# A minibinder interface on vitamin B12-independent methionine synthase

A phenylalanine stands out on this target's surface, with a methionine beside it and a leucine nearby, forming a hydrophobic patch among charged residues. The target is the vitamin B12-independent methionine synthase from the TACK group, possibly a single domain of it, and the binder is a helical miniprotein of 76 residues.

Target sequence: MRSSHVGSYPLEHSQDNMLRAYLDTVSSGISVPPIPQLKSFTEIYLDPLASSGKLRKVKEDRYEALNLDEPVIDLGEVESFLERSKADPRGLRLPVTGPLTLASKVGGEGFMDSMITNKDAVFSFFVPYVRKIVDWASHRGIGYIFVDEPALGLIVGRKILSYSERELIEIYEEIFSEAKSYTGMHVCGRISPLLSDILMRVPAKYLSHEFHDTRENMKSFSREKLEEYDKIISPGVVSAKNPEVESVEEVSSLLREILERFGPRVDLVSADCGFGGLKGLRNSYDISLRKLKLIAEVSSSLLKSS

Starting binder: GIDEEELRDLLVELFRNPRLDDVIEELIERYGFDAVKIAFGVANEMVLYGDFSAEEIAERAVEAFKEFLRRKRRRQ

The two are predicted to dock like this:
Amino acid sequence: MRSSHVGSYPLEHSQDNMLRAYLDTVSSGISVPPIPQLKSFTEIYLDPLASSGKLRKVKEDRYEALNLDEPVIDLGEVESFLERSKADPRGLRLPVTGPLTLASKVGGEGFMDSMITNKDAVFSFFVPYVRKIVDWASHRGIGYIFVDEPALGLIVGRKILSYSERELIEIYEEIFSEAKSYTGMHVCGRISPLLSDILMRVPAKYLSHEFHDTRENMKSFSREKLEEYDKIISPGVVSAKNPEVESVEEVSSLLREILERFGPRVDLVSADCGFGGLKGLRNSYDISLRKLKLIAEVSSSLLKSS
Amino acid sequence: GIDEEELRDLLVELFRNPRLDDVIEELIERYGFDAVKIAFGVANEMVLYGDFSAEEIAERAVEAFKEFLRRKRRRQ
């Protein structure tokens, strides 16, 4: 099986550290390395909108809308990384923050006061913005594009937020409509049966979710549904928040259980989430690399169920 | 005061099982809409930066709501 990583690392943000994280990830044996994220995954995509005058940054990870007429993209950081690394973009994963998650950081004092409750803004500005990023990445030849959408887990099944299942599916239909790359969805945390049903109908091949810290997620998916909708699980098999490095035996046992349940519908084995949550801990980057090496070792040594 | 254990248990149920409009309605009836706003604000921050259990989210949300009530009383 191939291995991958969600995207974030506990390193100071710089182009040198992006290159360092990429090279160390490849050296760890990871099959599909991400374009590294070294700052907040929402700030990565909202700060360019502030620089272009669409938003005003109020504080860390918090913005106000100034002009939501037509989004513009600035992927200069990604382009600089591609030039410096000389990586073949066909082998890379670009993590892209989803429109609901971006909207949740714009406006008001928090989630319930934010643009996530303004469907017109979501569909007319944030969805087109994320689509422009995905289209850019696809045309640039980036092989894997994963939309990271934790806000979806907070919205699904809740009448107070007023999104229908059809509306939620339409968001990702629009975002992926012209993508030629392999596409995926990453949602951290518990995946409810309702959220799983929606994810089956989103036009993305890979479903990236945690299984180490959230064993209940095994029950939210079935081989039969994965086969019906042509989906592949990209399972998290190590904790992204506990700095203790798992044993080979522990990770092998978990991955074997995942393979037993889902059969050949498993690829791109990863950590539960990105490693940004380890930032501030002593040796957090070295711990992250040890976990990536463990994932690569276990995934390459295990045979898929026949 | 508030019944912290009752609030915590409702919030754990809310974040463990998202199908529960009845839990949201009970939270609003018992604790007001501000309890729901604060709970989702805490959850949004926590799920963006880590894999936290429903119990961990609920505990932080209870503390945030207690602080909100303390500030509200000082202004009255």

All structures and binding outcomes here are computed estimates, and none has been measured.

The phenylalanine is the target's Phe111, and its neighbours are Met112 and Leu154. In the starting model, binder helix 3 lies across them. The end of helix 1 and the start of helix 2 meet the target's Arg158, Lys159 and Ile160, while the loop after helix 3 reaches the target's Glu210 and Lys241. Each step makes one mutation in the running best, initially the starting binder.

## Charged borders of the site

Step 1 is I24R, which seems to hurt predicted binding. The binder's Ile24, on helix 2, rests against the target's Ile160, whereas the arginine variant cannot be placed with confidence. A plausible cause is repulsion from the target's nearby Arg158 and Lys159. Ile24 stays.

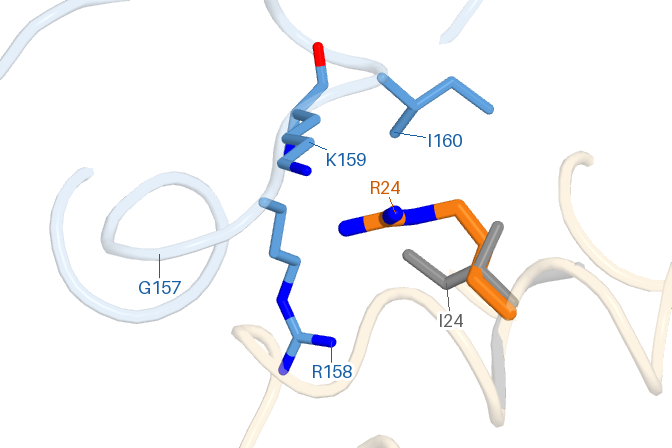
I24R, laid onto the earlier design's pose near target Arg158, Lys159 and Ile160, with the old side chain gray, the new one orange and target residues blue. Here and below, any dashes link polar atoms that lie close in one sampled model; only those that persist from model to model count as bonds in the text.

With K37H in step 2, affinity is expected to decrease. Lys37, on binder helix 3, lies along the target's Met112 and forms a salt bridge with its Asp113. The histidine variant has no reliable bound arrangement. Being shorter and mostly uncharged, histidine probably replaces neither role, so lysine remains.

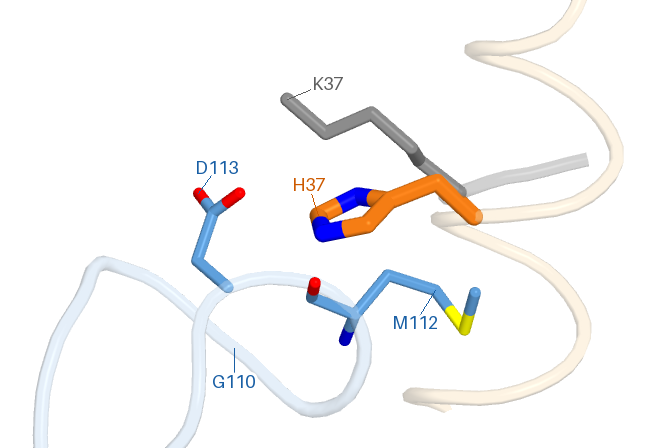
K37H beside target Gly110, Met112 and Asp113.

The D51G variant of step 3 is predicted to associate far more readily than the running best. The binder's Asp51, in the loop after helix 3, holds a negative charge close to the target's Glu210, Asp213 and Asp272. Glycine removes that charge, keeps the backbone hydrogen bond to target Lys241 and adds one to Glu210. The binder's Tyr49 also gains contact with target Gly276. Relief of repulsion is the likeliest explanation, though glycine's backbone freedom may contribute. D51G is carried forward.

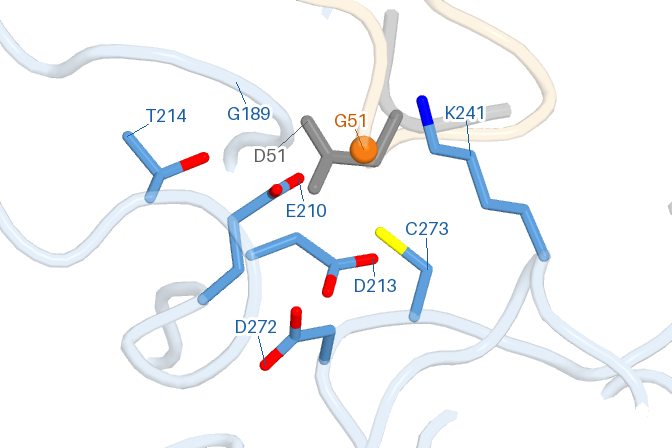
D51G among target Glu210, Asp213, Lys241 and Asp272.

## The contact faces of helices 2 and 3

Step 4, N44M, seems to do nothing to predicted binding. Asn44, on binder helix 3, hydrogen bonds to the target's Ser104 and touches its Phe111 and Leu154. Methionine retains the nonpolar contacts and reaches target Thr101 and Ala151, but gives up the hydrogen bond. The gain and loss may cancel, and Asn44 stays.

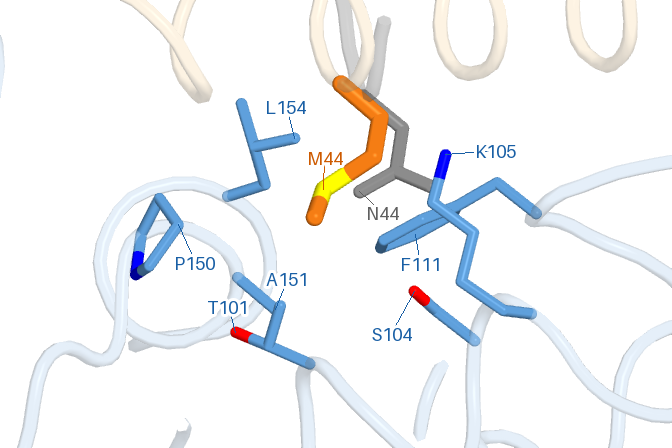
N44M with target Thr101, Ser104, Phe111, Ala151 and Leu154.

With I24E in step 5, computed affinity stays about where it is. The glutamate still meets the target's Ile160 and adds a salt bridge to its Arg158. Elsewhere, binder Pro18 gains contact with Arg158, while binder Phe33 loses Ile160. Set against I24R, this suggests that the basic edge of the site tolerates negative charge better than positive. The new salt bridge brings no net advantage, however, and Ile24 is retained.

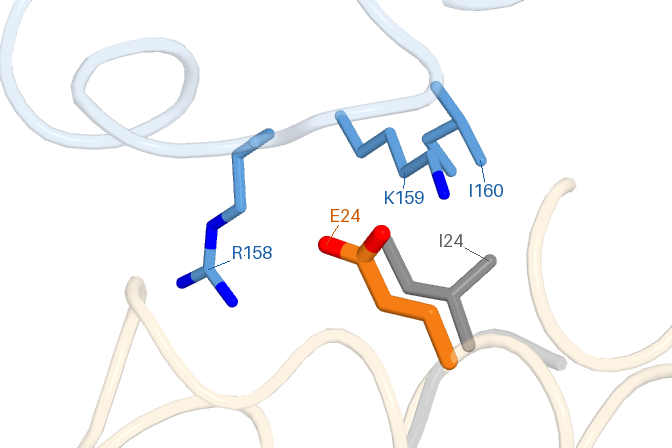
I24E next to target Arg158, Lys159 and Ile160.

In step 6, the E45G variant is modelled as associating less readily than the running best. Glu45, on binder helix 3, pairs with the target's Lys105, while glycine makes no lasting contact. The cost could come from the missing salt bridge, from glycine's tendency to destabilize a helix, or from both. Glu45 stays.

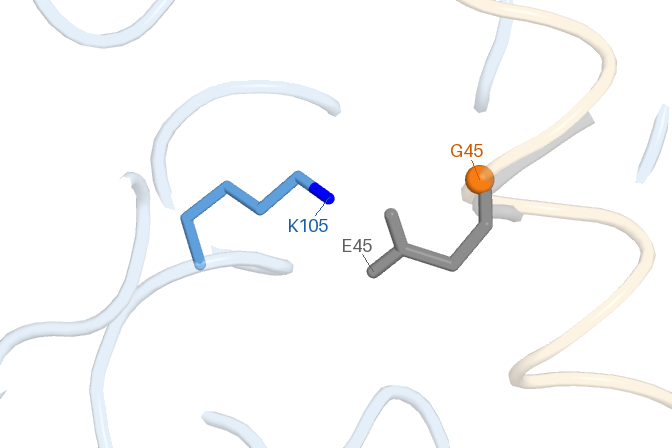
E45G opposite target Lys105.

## Helix 3 over the target's Phe111 and Leu154

Step 7 brings G41N, which seems to help predicted binding. The binder's Gly41 only grazes the target's Phe111. Asparagine reaches across to sit against target Gly110 and hydrogen bond to the backbone of Phe111. A small polar side chain appears to suit this spot because the target offers a backbone partner. G41N joins D51G in the running best.

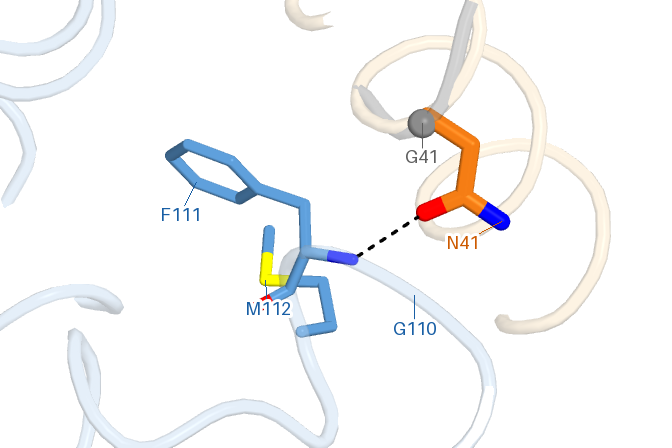
G41N beside target Gly110, Phe111 and Met112.

With V47Y in step 8, affinity is expected to fall sharply. The binder's Val47 nestles against the target's Pro150 and Leu154, and the tyrosine variant yields no trustworthy placement. The ring is probably too large for a space that valine fits, so Val47 stays.

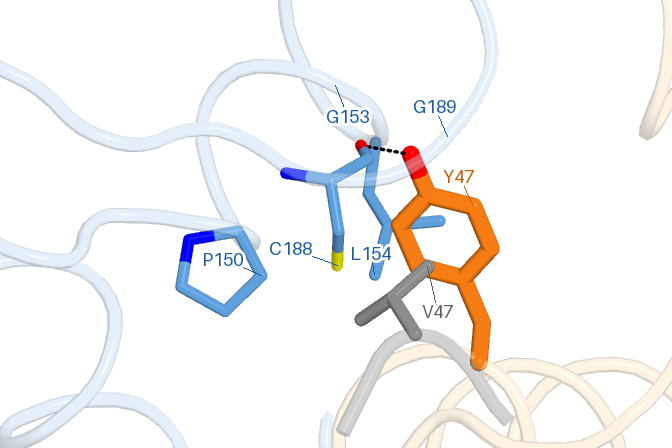
V47Y near target Pro150, Leu154 and Cys188.

The F40Y variant of step 9 is predicted to associate about as readily as the running best. The binder's Phe40 contacts the target's Phe111, Met112, Leu154 and Arg158. Tyrosine preserves the hydrophobic contacts and hydrogen bonds to Arg158, while binder Asn41 loses its contact with target Gly110. The shared aromatic ring seems to be what matters, and Phe40 is kept.

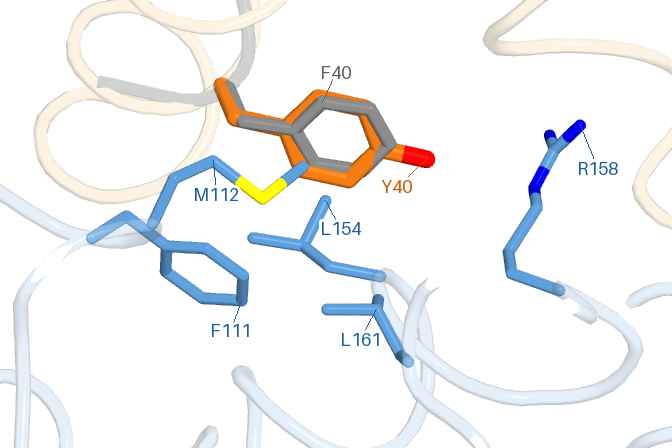
F40Y among target Phe111, Met112, Leu154 and Arg158.

Step 10, A43L, seems to hurt predicted binding badly. The methyl group of binder Ala43 sits against the target's Leu154, and with leucine no convincing complex emerges. The helix presumably passes too close here to admit a larger side chain, even a hydrophobic one. Ala43 remains.

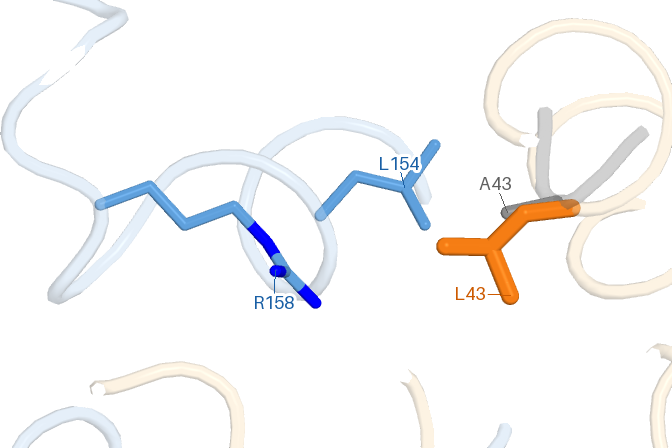
A43L beside target Leu154 and Arg158.

With N41L in step 11, computed affinity decreases. The binder's Asn41 has its contact with target Gly110 and its hydrogen bond to the Phe111 backbone, whereas leucine merely brushes target Glu109, Gly110 and Phe111. The two side chains are similar in size, so the loss points to hydrogen bonding as the useful property. Asn41 stays.

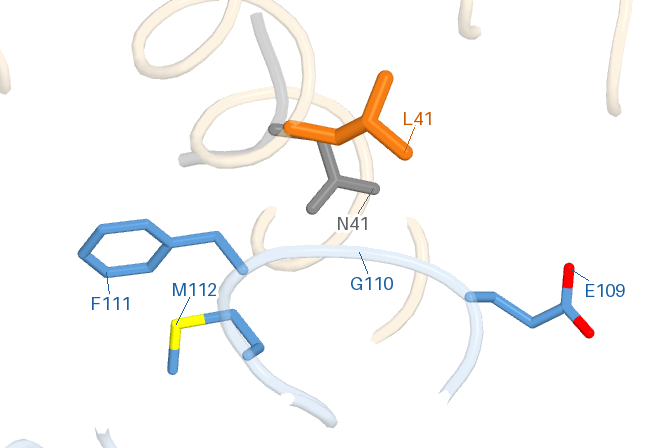
N41L alongside target Glu109, Gly110 and Phe111.

## The binder's loops

In step 12, the G50R variant is predicted to associate less readily than the running best. Gly50, just after binder helix 3, lightly touches the target's Cys188, Glu210, Lys241 and Cys273. Arginine forms no salt bridge with the nearby acids and only skims Lys241 and Cys273. Binder Val47 also loses target Leu154, and binder Tyr49 loses target Gly276, suggesting that the added bulk displaces its neighbours. Gly50 is retained.

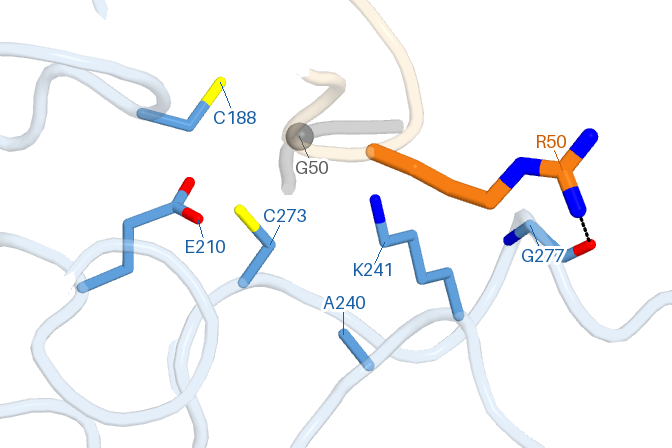
G50R near target Cys188, Glu210, Lys241 and Cys273.

Step 13 is L20S, which seems to help predicted binding. Leu20, in the loop between binder helices 1 and 2, has no persistent contact with the target. Serine hydrogen bonds to the target's Arg158, which the backbone of binder Leu14 also engages. The benefit plausibly comes from giving that arginine another polar partner. L20S is carried forward with D51G+G41N.

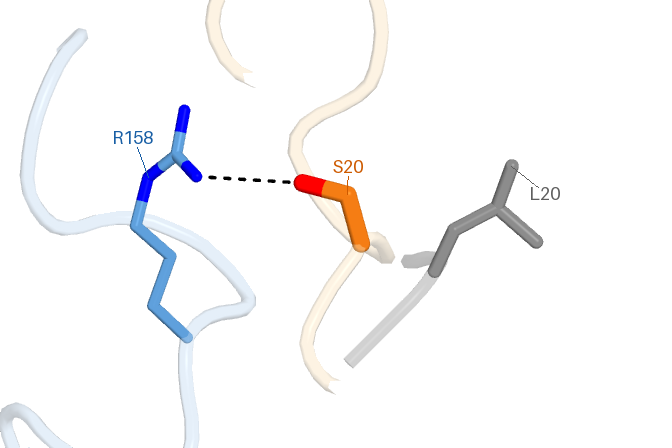
L20S beside target Arg158.

## Helix 3 along the target's Ser104 to Asp113

With K37Y in step 14, affinity is expected to decrease. The binder's Lys37 contacts with target Met112 and Asp113 disappear, and the binder adopts a different pose, in which tyrosine hydrogen bonds to the target's Lys105 and meets its Phe111 and Leu154. These contacts apparently do not make up for the original arrangement. Together with K37H, this argues for a long, positive side chain, and Lys37 stays.

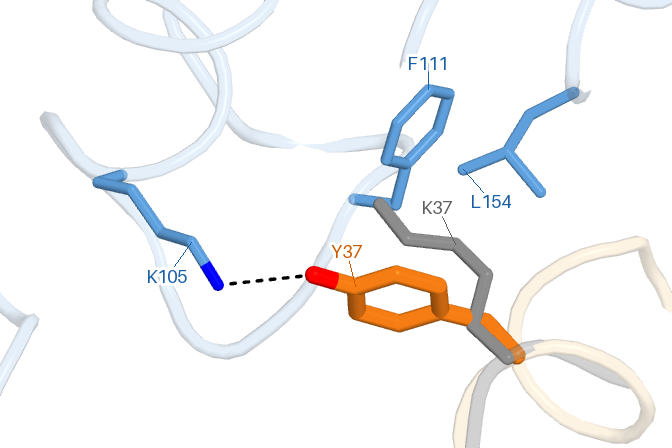
K37Y with target Lys105, Phe111 and Leu154, the old binder laid onto the new pose.

The N41D variant of step 15 is modelled as associating about as readily as the running best. Aspartate reproduces asparagine's contact with target Gly110 and its hydrogen bond to the Phe111 backbone. Given the results with glycine and leucine, the position seems to need a short hydrogen bond acceptor, charged or neutral. Asn41 is kept.

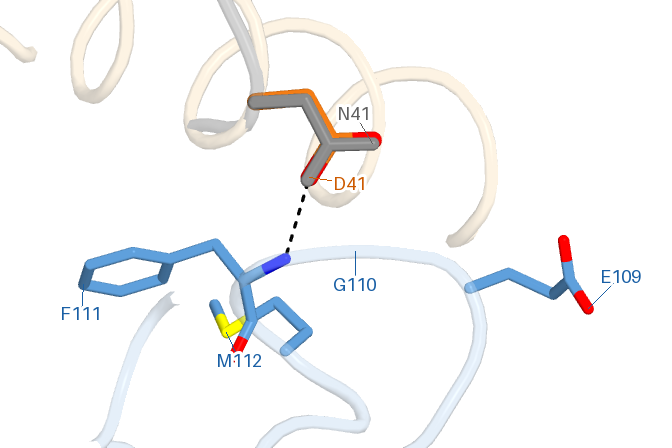
N41D alongside target Glu109, Gly110 and Phe111.

Step 16, N44F, seems to leave predicted binding unchanged. Phenylalanine gives up the hydrogen bond to target Ser104 but lies against that residue and the target's Thr101, Lys105, Phe111, Ala151 and Leu154. Binder Leu48 gains target Pro150, while binder Phe33, Asn41 and Val47 lose their packing against target Met112, Gly110 and Leu154, respectively. As with methionine, broader local packing appears to be offset by losses. Asn44 stays.

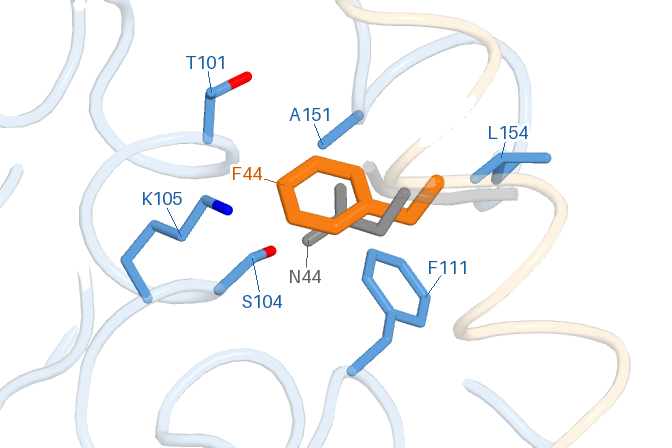
N44F among target Thr101, Ser104, Lys105, Phe111 and Leu154.

## The interface as a whole

The best design overall is L20S+G41N+D51G, predicted to bind far better than the start and modelled with a confident interface.

Final binder: GIDEEELRDLLVELFRNPRSDDVIEELIERYGFDAVKIAFNVANEMVLYGGFSAEEIAERAVEAFKEFLRRKRRRQ

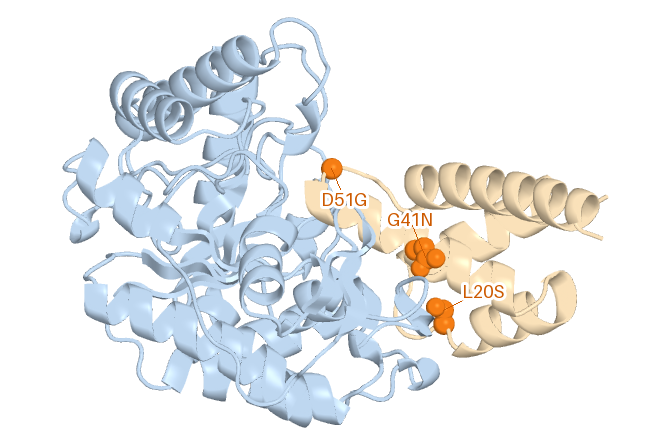
The final complex, with the target pale blue, the binder pale orange and the side chains that differ from the start as orange spheres.

The predictions favor a binder helix fitted closely over the target's Phe111, Met112 and Leu154. On the binder, that means an aromatic ring at position 40, small hydrophobic side chains at 43 and 47, and a short hydrogen bond acceptor at 41. Position 44 accepts asparagine, methionine or phenylalanine about equally.

Around that core, they favor binder Lys37 facing target Asp113, binder Ser20 facing target Arg158, and glycines at binder positions 50 and 51 beside target Glu210 and Lys241. Binder position 24 takes isoleucine or glutamate. Glutamate is preferred to glycine at 45, although its salt bridge is not among the final model's contacts.

The predictions disfavor bulk at binder positions 43 and 47 and an acidic side chain at 51 most strongly. Arginine at 24 or 50, histidine or tyrosine at 37, and leucine at 41 are also expected to weaken binding.